How can one protein grip a surface where oily phenylalanines and methionines lie among lysines, glutamates and polar amides? It has to cover the nonpolar groups without stranding the polar ones away from water. That is the problem posed by the target, a DUF1330 domain-containing protein from Campylobacterales, at a site built from helices, strands and a loop. The binder is a nanobody. Nothing here has been assayed, so every structure and every effect on binding is a model's prediction.

Target sequence: MEKYTVVIEGTFNDNKMQSEEFAQYSKRSNANGEAHGGIVKNKFMIEGNLTQSNTPHFVILIEFPSKDAAKKAFSSEEYLSIIYLRDIIFKDVKILLPK

Starting nanobody: QVQLVESGGGLVQAGGSLRLSCAVSGRTFSTDAYGWFRQAPGKEREFVATIRAGSGRTLYADSVKGRFTISRDTAKNMVFLQMNSLKIEDTALYYCAVIFGFTDDPKYVDFFVDYWGQGTQVTVSS

The two are predicted to dock like this:
Amino acid sequence: MEKYTVVIEGTFNDNKMQSEEFAQYSKRSNANGEAHGGIVKNKFMIEGNLTQSNTPHFVILIEFPSKDAAKKAFSSEEYLSIIYLRDIIFKDVKILLPK
Amino acid sequence: QVQLVESGGGLVQAGGSLRLSCAVSGRTFSTDAYGWFRQAPGKEREFVATIRAGSGRTLYADSVKGRFTISRDTAKNMVFLQMNSLKIEDTALYYCAVIFGFTDDPKYVDFFVDYWGQGTQVTVSS
């Protein structure tokens, strides 16, 4: 059982949470993740930060059957084709690979 | 993959009623809530109602409280929106949504939507 969790954190550009671009990015990125065995485990909107530093708007945890599956999901042709949407909707986004 | 198919839209006179239906297929588990949203021409999509999959707890936009009722049939994986006392300003394309995660703040519900339907048009005339 080599399940692998990817940590995504990011910050929306102004007024992009309700945008059509975000709706399309969500739909296509979710479908792509599922095609590679990904399951969203948690989604958090972040209220605050108890230390002094930049605070993301959100954190998402996605579990994959393996680290390789996760890497393939975020390097697939379908995912690459929606990066332009990601760049429109997010001021900052990190797709983090834990040890 | 998840598919959502809305139906039941149409033309109705102000004061009338409509019942929207949403058939959800392809997803078997891990849905925390279902929702209805709407988008009027030239406006941003807005929250209408949600219902929690487990508890059945509902949340409504202030503009529809007392007039609209969200419900579901868990056996058939269907979601409904009963719309009564319709007003001209209820005219919009209505979307069904599958939600993963939880918020009791309507401001953030869109973030938690994983899948949207294609929408069904509701037109309210005077």
């Amino acid at each position: 059982m080599e399940k692998y969790t990817v940590v995504i954190e990011g910050t929306f550009n102004d007024n992009k949470m309700q945008s059509e671009e975000f709706a399309q990015y969500s739909k296509r990125s979710n479908a792509n993740g599922e095609a590679h065995g990904g399951i969203v485990k948690n989604k958090f909107m972040i209220e605050g930060n108890l230390t002094q530093s930049n605070t993301p708007h959100f954190v998402i945890l996605i579990e994959f059957p393996s680290k390789d599956a996760a890497k393939k999901a975020f390097s697939s042709e379908e995912y690459l084709s929606i990066i332009y949407l990601r760049d429109i909707i997010f001021k900052d986004v990190k797709i983090l690979l834990p040890k | 993959q998840v598919q959502l198919v809305e139906s039941g839209g149409g033309l109705v006179q102000a004061g009338g009623s409509l019942r929207l239906s949403c058939a959800v297929s392809g997803r078997t588990f891990s849905t925390d809530a279902y929702g209805w949203f709407r988008q009027a021409p030239g406006k941003e999509r807005e929250f209408v109602a949600t219902i929690r999959a487990g508890s059945g707890r509902t949340l409504y936009a202030d503009s529809v409280k007392g007039r609209f009722t969200i419900s579901r049939d868990t056996a058939k994986n269907m979601v409904f929106l009963q719309m009564n006392s319709l007003k001209i300003e209820d005219t919009a394309l209505y979307y069904c949504a599958v939600i993963f995660g939880f918020t009791d703040d309507p401001k953030y519900v869109d973030f938690f939507v994983d899948y949207w339907g294609q929408g069904t048009q509701v037109t309210v005339s005077s």

Residues are numbered sequentially along each chain, not by an antibody scheme. At the outset, most contacts come from the binder's third variable loop, CDR3. Its Phe111 nestles among target Phe12, Met17, Lys43, Phe44, Met45, Phe58 and Ile60, while framework Arg45 forms a salt bridge with target Glu20. Each mutant carries swaps in the binder and is compared with the template, the best design so far.

## Lys107Asn + Asp110Ala

Introduced into this binder, Lys107Asn + Asp110Ala is a predicted improvement for binding. Both swaps remove a charge from CDR3. Position 107 keeps its backbone hydrogen bond to target Gln18, while position 110 moves from Gln18 to Met17, a natural partner for alanine's methyl group. Framework Glu44 and Arg45 also gain contact with target Gln18 and Ala23, respectively. Neither swap can be credited alone, and both enter the template.

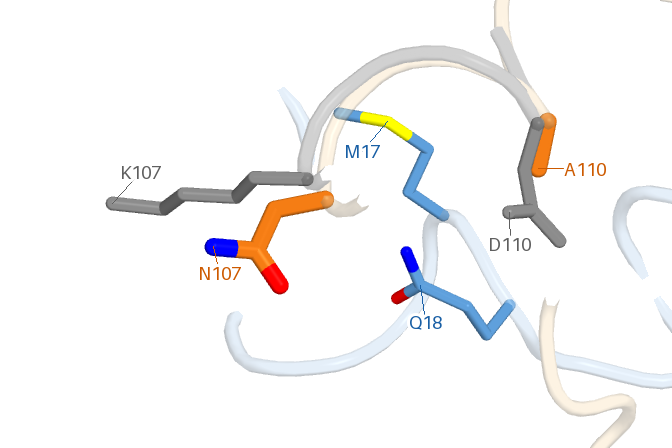
Lys107Asn + Asp110Ala beside target Met17 and Gln18, with old side chains gray, new ones orange and target residues blue. Here and below, any dashes link polar atoms that lie close in one sampled model; the text counts only contacts that most of the models share.

## Phe112Val

Phe112Val makes predicted binding much weaker. In CDR3, Phe112 rests against target Lys43 and Met45, whose long chains offer carbon surface to a flat ring. With valine, the model finds no reliable way to dock the binder. Valine is also nonpolar, so the likely deficit is reach and shape.

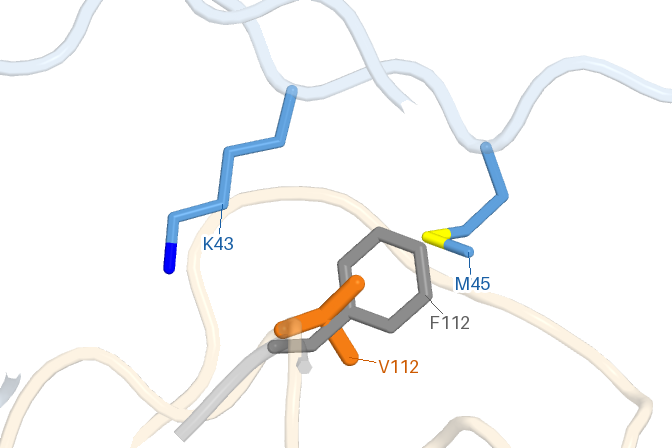
Phe112Val with target Lys43 and Met45.

## Tyr115Trp

In the model, Tyr115Trp appears to boost binding. This CDR3 tyrosine touches and hydrogen-bonds to target Glu34. Tryptophan gives up the bond but spreads across Asn30, Ala31 and Glu34 of the helix, and the binder's Trp116 gains a backbone hydrogen bond to target Lys27. Broader coverage seems to outweigh the lost bond, and the swap joins the template.

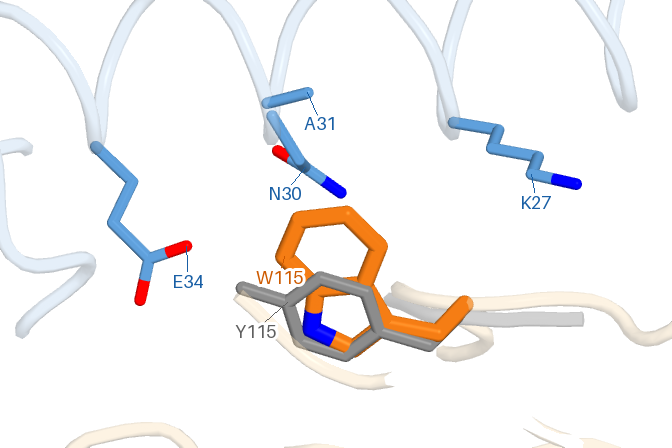
Tyr115Trp with target Lys27, Asn30, Ala31 and Glu34.

## Phe112Gln + Asp114Gln

The computed affinity conferred by Phe112Gln + Asp114Gln trails that of the template by a wide margin. No dependable binding geometry emerges. This CDR3 pair removes both the ring against target Lys43 and Met45 and the charge behind Asp114's salt bridge to Lys43. Either loss could matter.

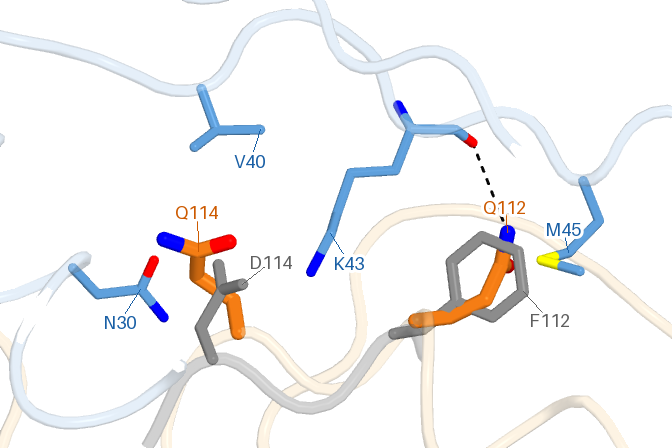
Phe112Gln + Asp114Gln with target Asn30, Val40, Lys43 and Met45.

## Phe29Lys + Trp115Ile

Phe29Lys + Trp115Ile seems to hurt binding in the prediction. In CDR1, Phe29 leans on target Ile39, whereas lysine only grazes Val40. Ile115 has no lasting contact with the helix that tryptophan covers. The binder's Trp116 loses its bond to target Lys27, and its Phe100 slips off Asn42 and Lys43. Two rings vanish together, so their shares of the cost are unknown.

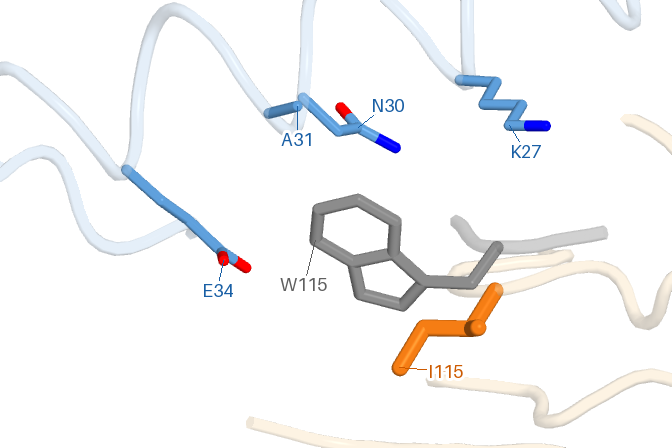
Trp115Ile with target Lys27, Asn30, Ala31 and Glu34.

## Gly101Arg

The Gly101Arg mutant probably binds less strongly, according to the model. This CDR3 glycine makes no sustained contact, and arginine merely brushes target Asn42. The binder's Val113 gains a backbone hydrogen bond to target Lys43, but Phe100, Ala110 and Trp116 lose their respective links to target Val40, Met17 and Lys27. Glycine may permit a loop shape that arginine disturbs.

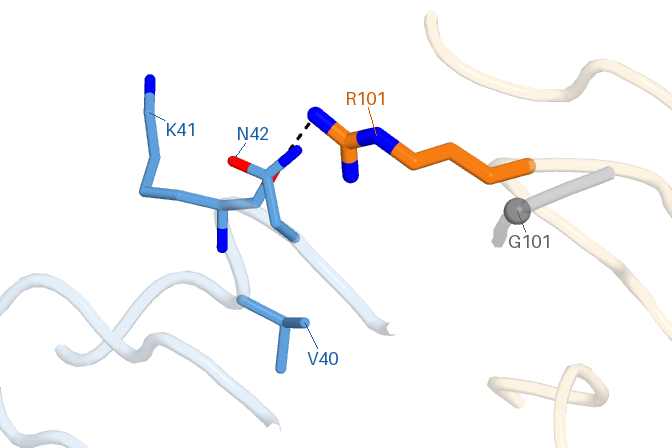
Gly101Arg with target Val40, Lys41 and Asn42.

## Phe100Leu

Phe100Leu is a major predicted setback for binding. In CDR3, Phe100 lies along the target strand from Val40 to Lys43, but leucine retains only Val40. The binder's Asp114 also loses its salt bridge, and Ala110 and Trp116 part from target Met17 and Ala23. The ring may both cover the strand and steady the loop.

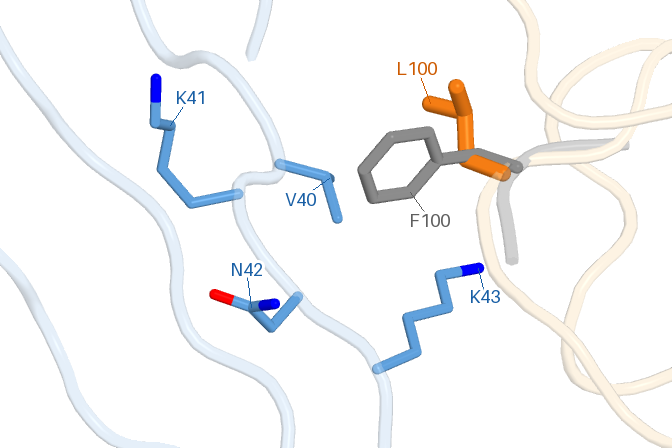
Phe100Leu with target Val40, Lys41, Asn42 and Lys43.

## Val113Arg

Val113Arg makes modelled binding weaker. This CDR3 valine only skims target Ser26 and Lys43, and arginine adds just a faint touch on Ala23. The binder's Trp116 gains target Gln24, but its Arg45 loses a backbone hydrogen bond with Gln18, while Ala110 and Trp115 leave target Met17 and Asn30. The long, charged chain may unsettle its neighbours.

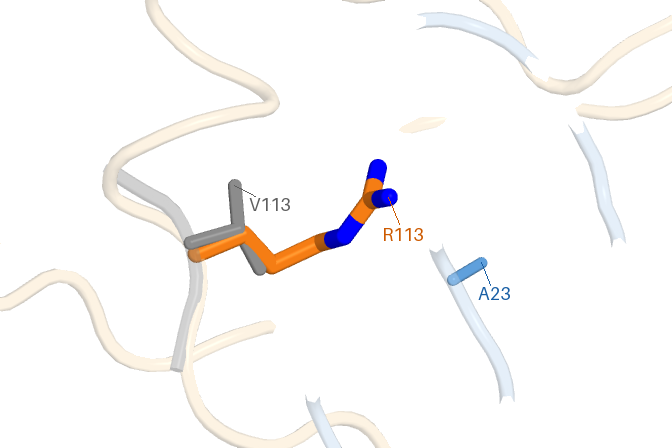
Val113Arg with target Ala23.

## Phe29Tyr

Computationally, Phe29Tyr appears to be neutral. Either ring at this CDR1 position sits against target Ile39, and the added hydroxyl finds no bonding partner on the target. The template keeps phenylalanine.

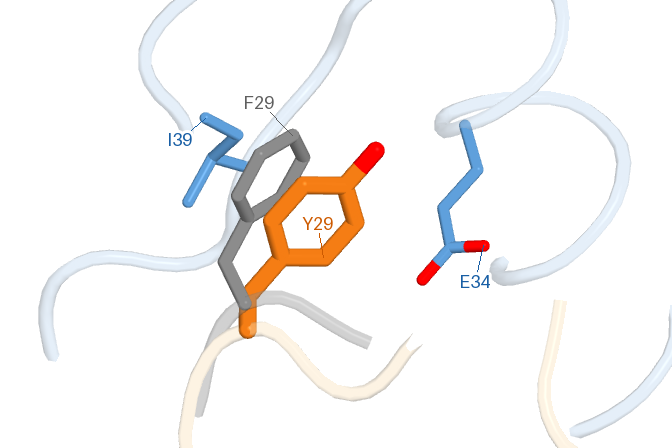
Phe29Tyr with target Glu34 and Ile39.

## Phe112Trp

With Phe112Trp, predicted affinity falls below the template's. Tryptophan meets target Lys43 and Met45 just as phenylalanine does, so the contacts do not explain the drop. The double ring may be an awkward fit.

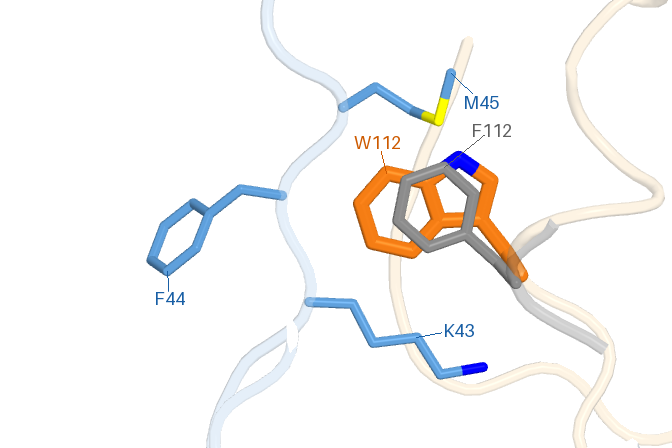
Phe112Trp with target Lys43, Phe44 and Met45.

## Val113Asp

Val113Asp seems to hurt predicted binding badly. Valine's light contact with target Ser26 and Lys43 gives way to a complex the model cannot place with confidence. Aspartate is close to valine in size, so the trouble may be the cost of shielding a charge from water.

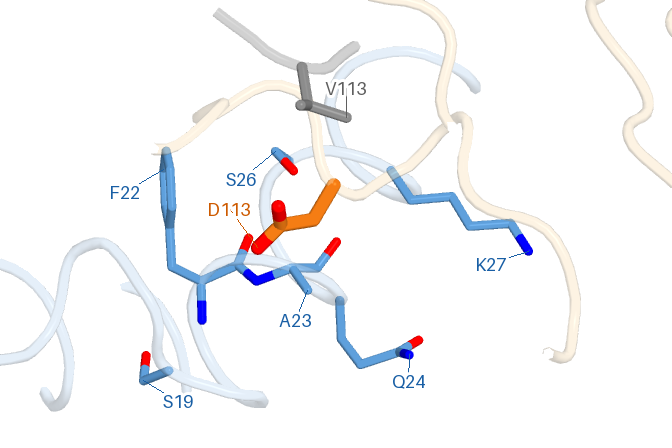
Val113Asp, laid onto the template's pose, with target Ser19, Phe22, Ala23, Gln24, Ser26 and Lys27.

## Asn107Tyr

The Asn107Tyr mutant is expected to bind more strongly. The backbone hydrogen bond to target Gln18 persists, as it does with lysine and asparagine, and the ring now also lies against Met17 and Gln18. The binder's Ala110 loses Met17, but an aromatic face probably covers methionine better than a methyl group does. Tyr107 enters the template.

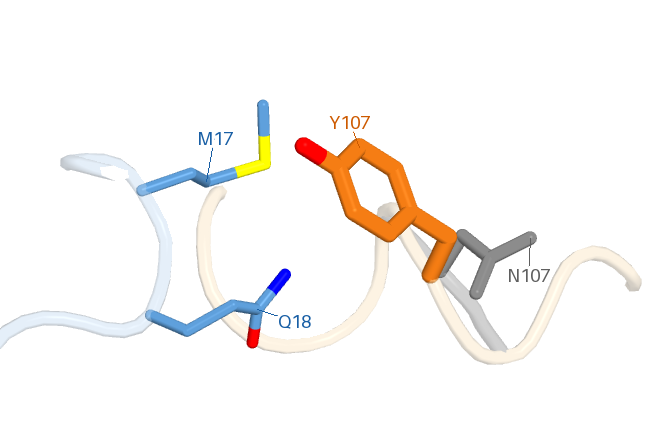
Asn107Tyr with target Met17 and Gln18.

## Arg27Glu + Phe112Tyr

Arg27Glu + Phe112Tyr is a neutral change for predicted binding. In CDR1, position 27 loses its marginal contact with target Glu34. Tyr112 stays against target Lys43 and Met45 and adds a hydrogen bond to the Met45 backbone, while the binder's Phe100 loses Asn42 and Lys43. Gains and losses may cancel, and neither swap is kept.

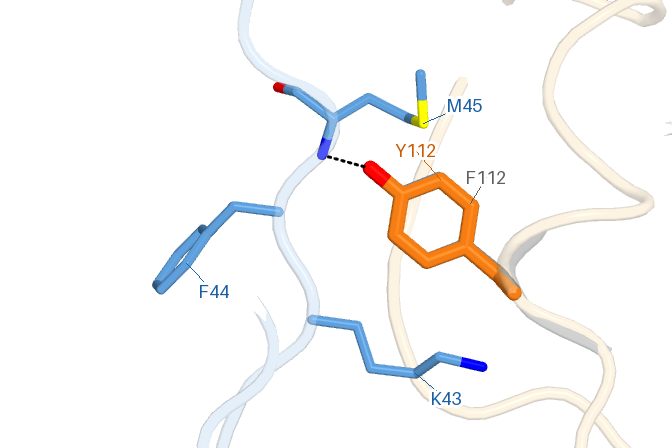
Phe112Tyr with target Lys43, Phe44 and Met45.

## Arg27Glu + Gly101Arg

Arg27Glu + Gly101Arg makes computed binding far weaker. Glu27 has no stable contact, Arg101 only grazes target Lys43, and the binder's Phe100 comes away from target Val40, Lys41 and Asn42. Disruption next to position 101 echoes Gly101Arg alone, though the second swap and the newer template leave the larger drop unassigned.

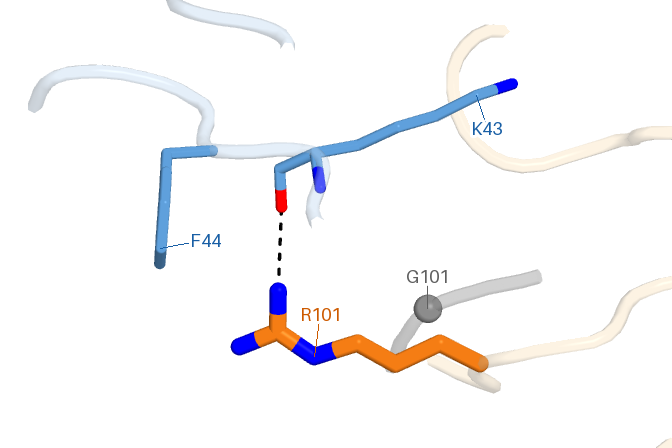
Gly101Arg with target Lys43 and Phe44.

## Phe112Tyr

On its own, Phe112Tyr appears neutral in the model. The ring again meets target Lys43 and Met45 and bonds to the Met45 backbone. That bond may only repay the cost of taking the hydroxyl out of water. Phe112 stays.

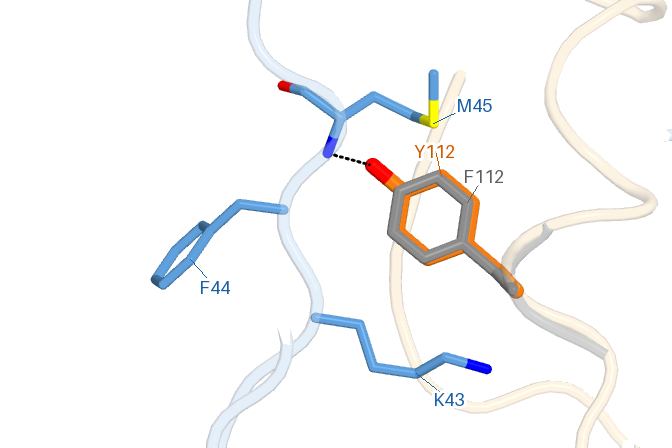
Phe112Tyr with target Lys43, Phe44 and Met45.

## Arg27Glu + Arg52Asn

The predicted affinity conferred by Arg27Glu + Arg52Asn roughly equals the template's. Position 27 only brushes target Glu34 with either charge, and position 52, in CDR2, makes no persistent contact before or after. Both seem peripheral, and the template is unchanged.

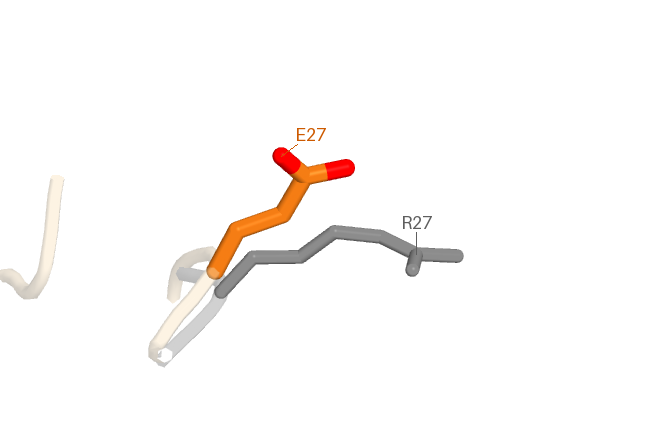
Arg27Glu, with no target residue close enough to draw.

## Tyr108Gln

Tyr108Gln seems to hurt modelled binding. This CDR3 tyrosine spans target Met17 and Met45, while glutamine keeps only Met45. The binder's Ala110 picks up target Gln18, but that apparently cannot replace a ring shared between two methionines.

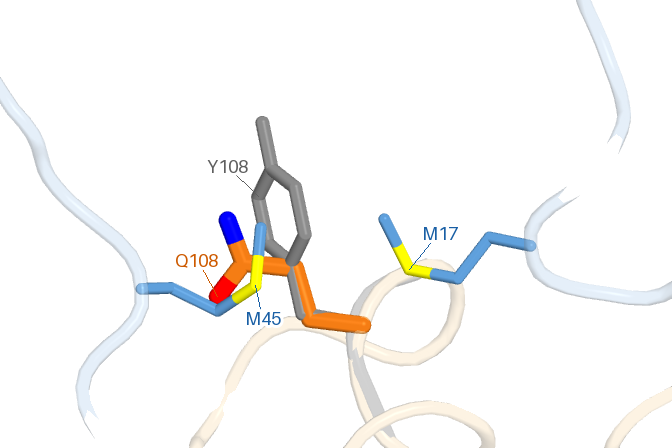
Tyr108Gln with target Met17 and Met45.

## Val113Glu

The Val113Glu mutant probably binds far less strongly, by the model's estimate. Where valine lightly touches target Ser26 and Lys43, glutamate leaves the docking uncertain. As with aspartate, a nearby lysine does not make an acid welcome.

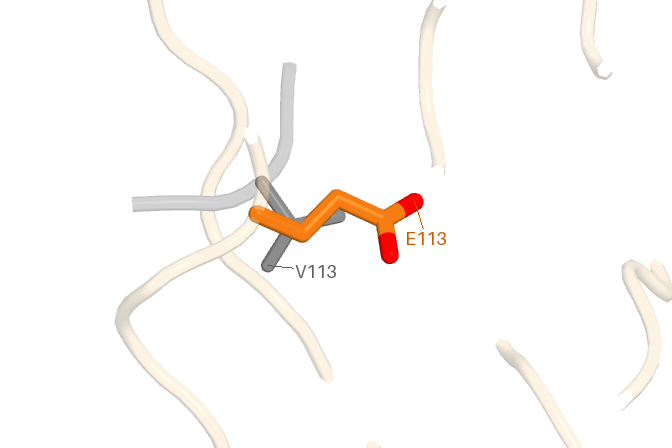
Val113Glu, laid onto the template's pose, with no target residue close enough to draw.

## Val113Phe

Val113Phe is a severe predicted setback for binding. Again no trustworthy pose emerges, so charge cannot be the whole story here. Valine's slight contacts with target Ser26 and Lys43 do not explain this sensitivity, but its compact, nonpolar shape may support the loop in a tight space.

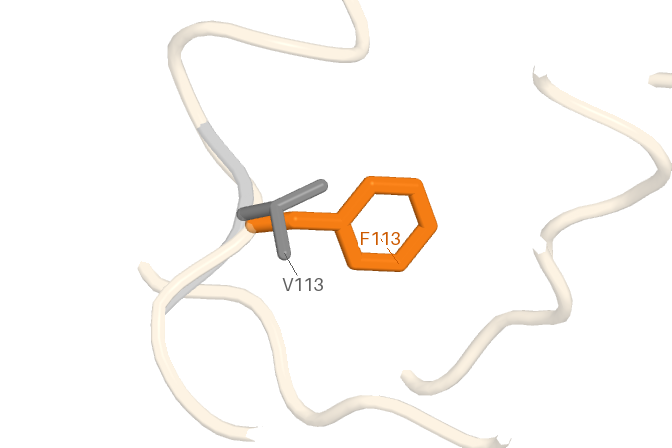
Val113Phe, with no target residue close enough to draw.

## What the predictions favor

The best design is the template established by Asn107Tyr. Relative to the start it carries Lys107Tyr + Asp110Ala + Tyr115Trp, and it is predicted to bind far better, with a confidently modelled interface.

Final nanobody: QVQLVESGGGLVQAGGSLRLSCAVSGRTFSTDAYGWFRQAPGKEREFVATIRAGSGRTLYADSVKGRFTISRDTAKNMVFLQMNSLKIEDTALYYCAVIFGFTDDPYYVAFFVDWWGQGTQVTVSS

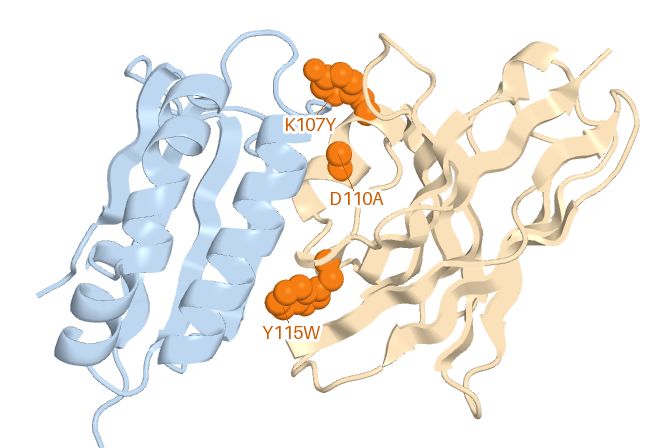
The final complex, with the target pale blue, the binder pale orange and side chains that differ from the start as orange spheres.

The predictions favor an aromatic CDR3, with each ring matched to its patch. Binder Phe100 covers the target strand from Val40 to Lys43, Tyr107 and Tyr108 cover Met17 and its surroundings, and Trp115 lies on the helix at Asn30 and Ala31. Position 112 suits a single ring, phenylalanine or tyrosine, against target Lys43 and Met45. Outside CDR3, position 29 accepts either of those rings against target Ile39.

Binder Phe111 occupies the nonpolar centre, while Asp114 and Arg45 form salt bridges to target Lys43 and Glu20. These look worth preserving, though none is tested by a swap of its own.

The predictions also favor keeping Gly101 and Val113, despite their minimal contact, along with Ala110, whose separate contribution is unknown. They argue against arginine at 101, charge or bulk at 113, tryptophan at 112, and trading the rings at 100, 108 or 112 for smaller, non-aromatic side chains.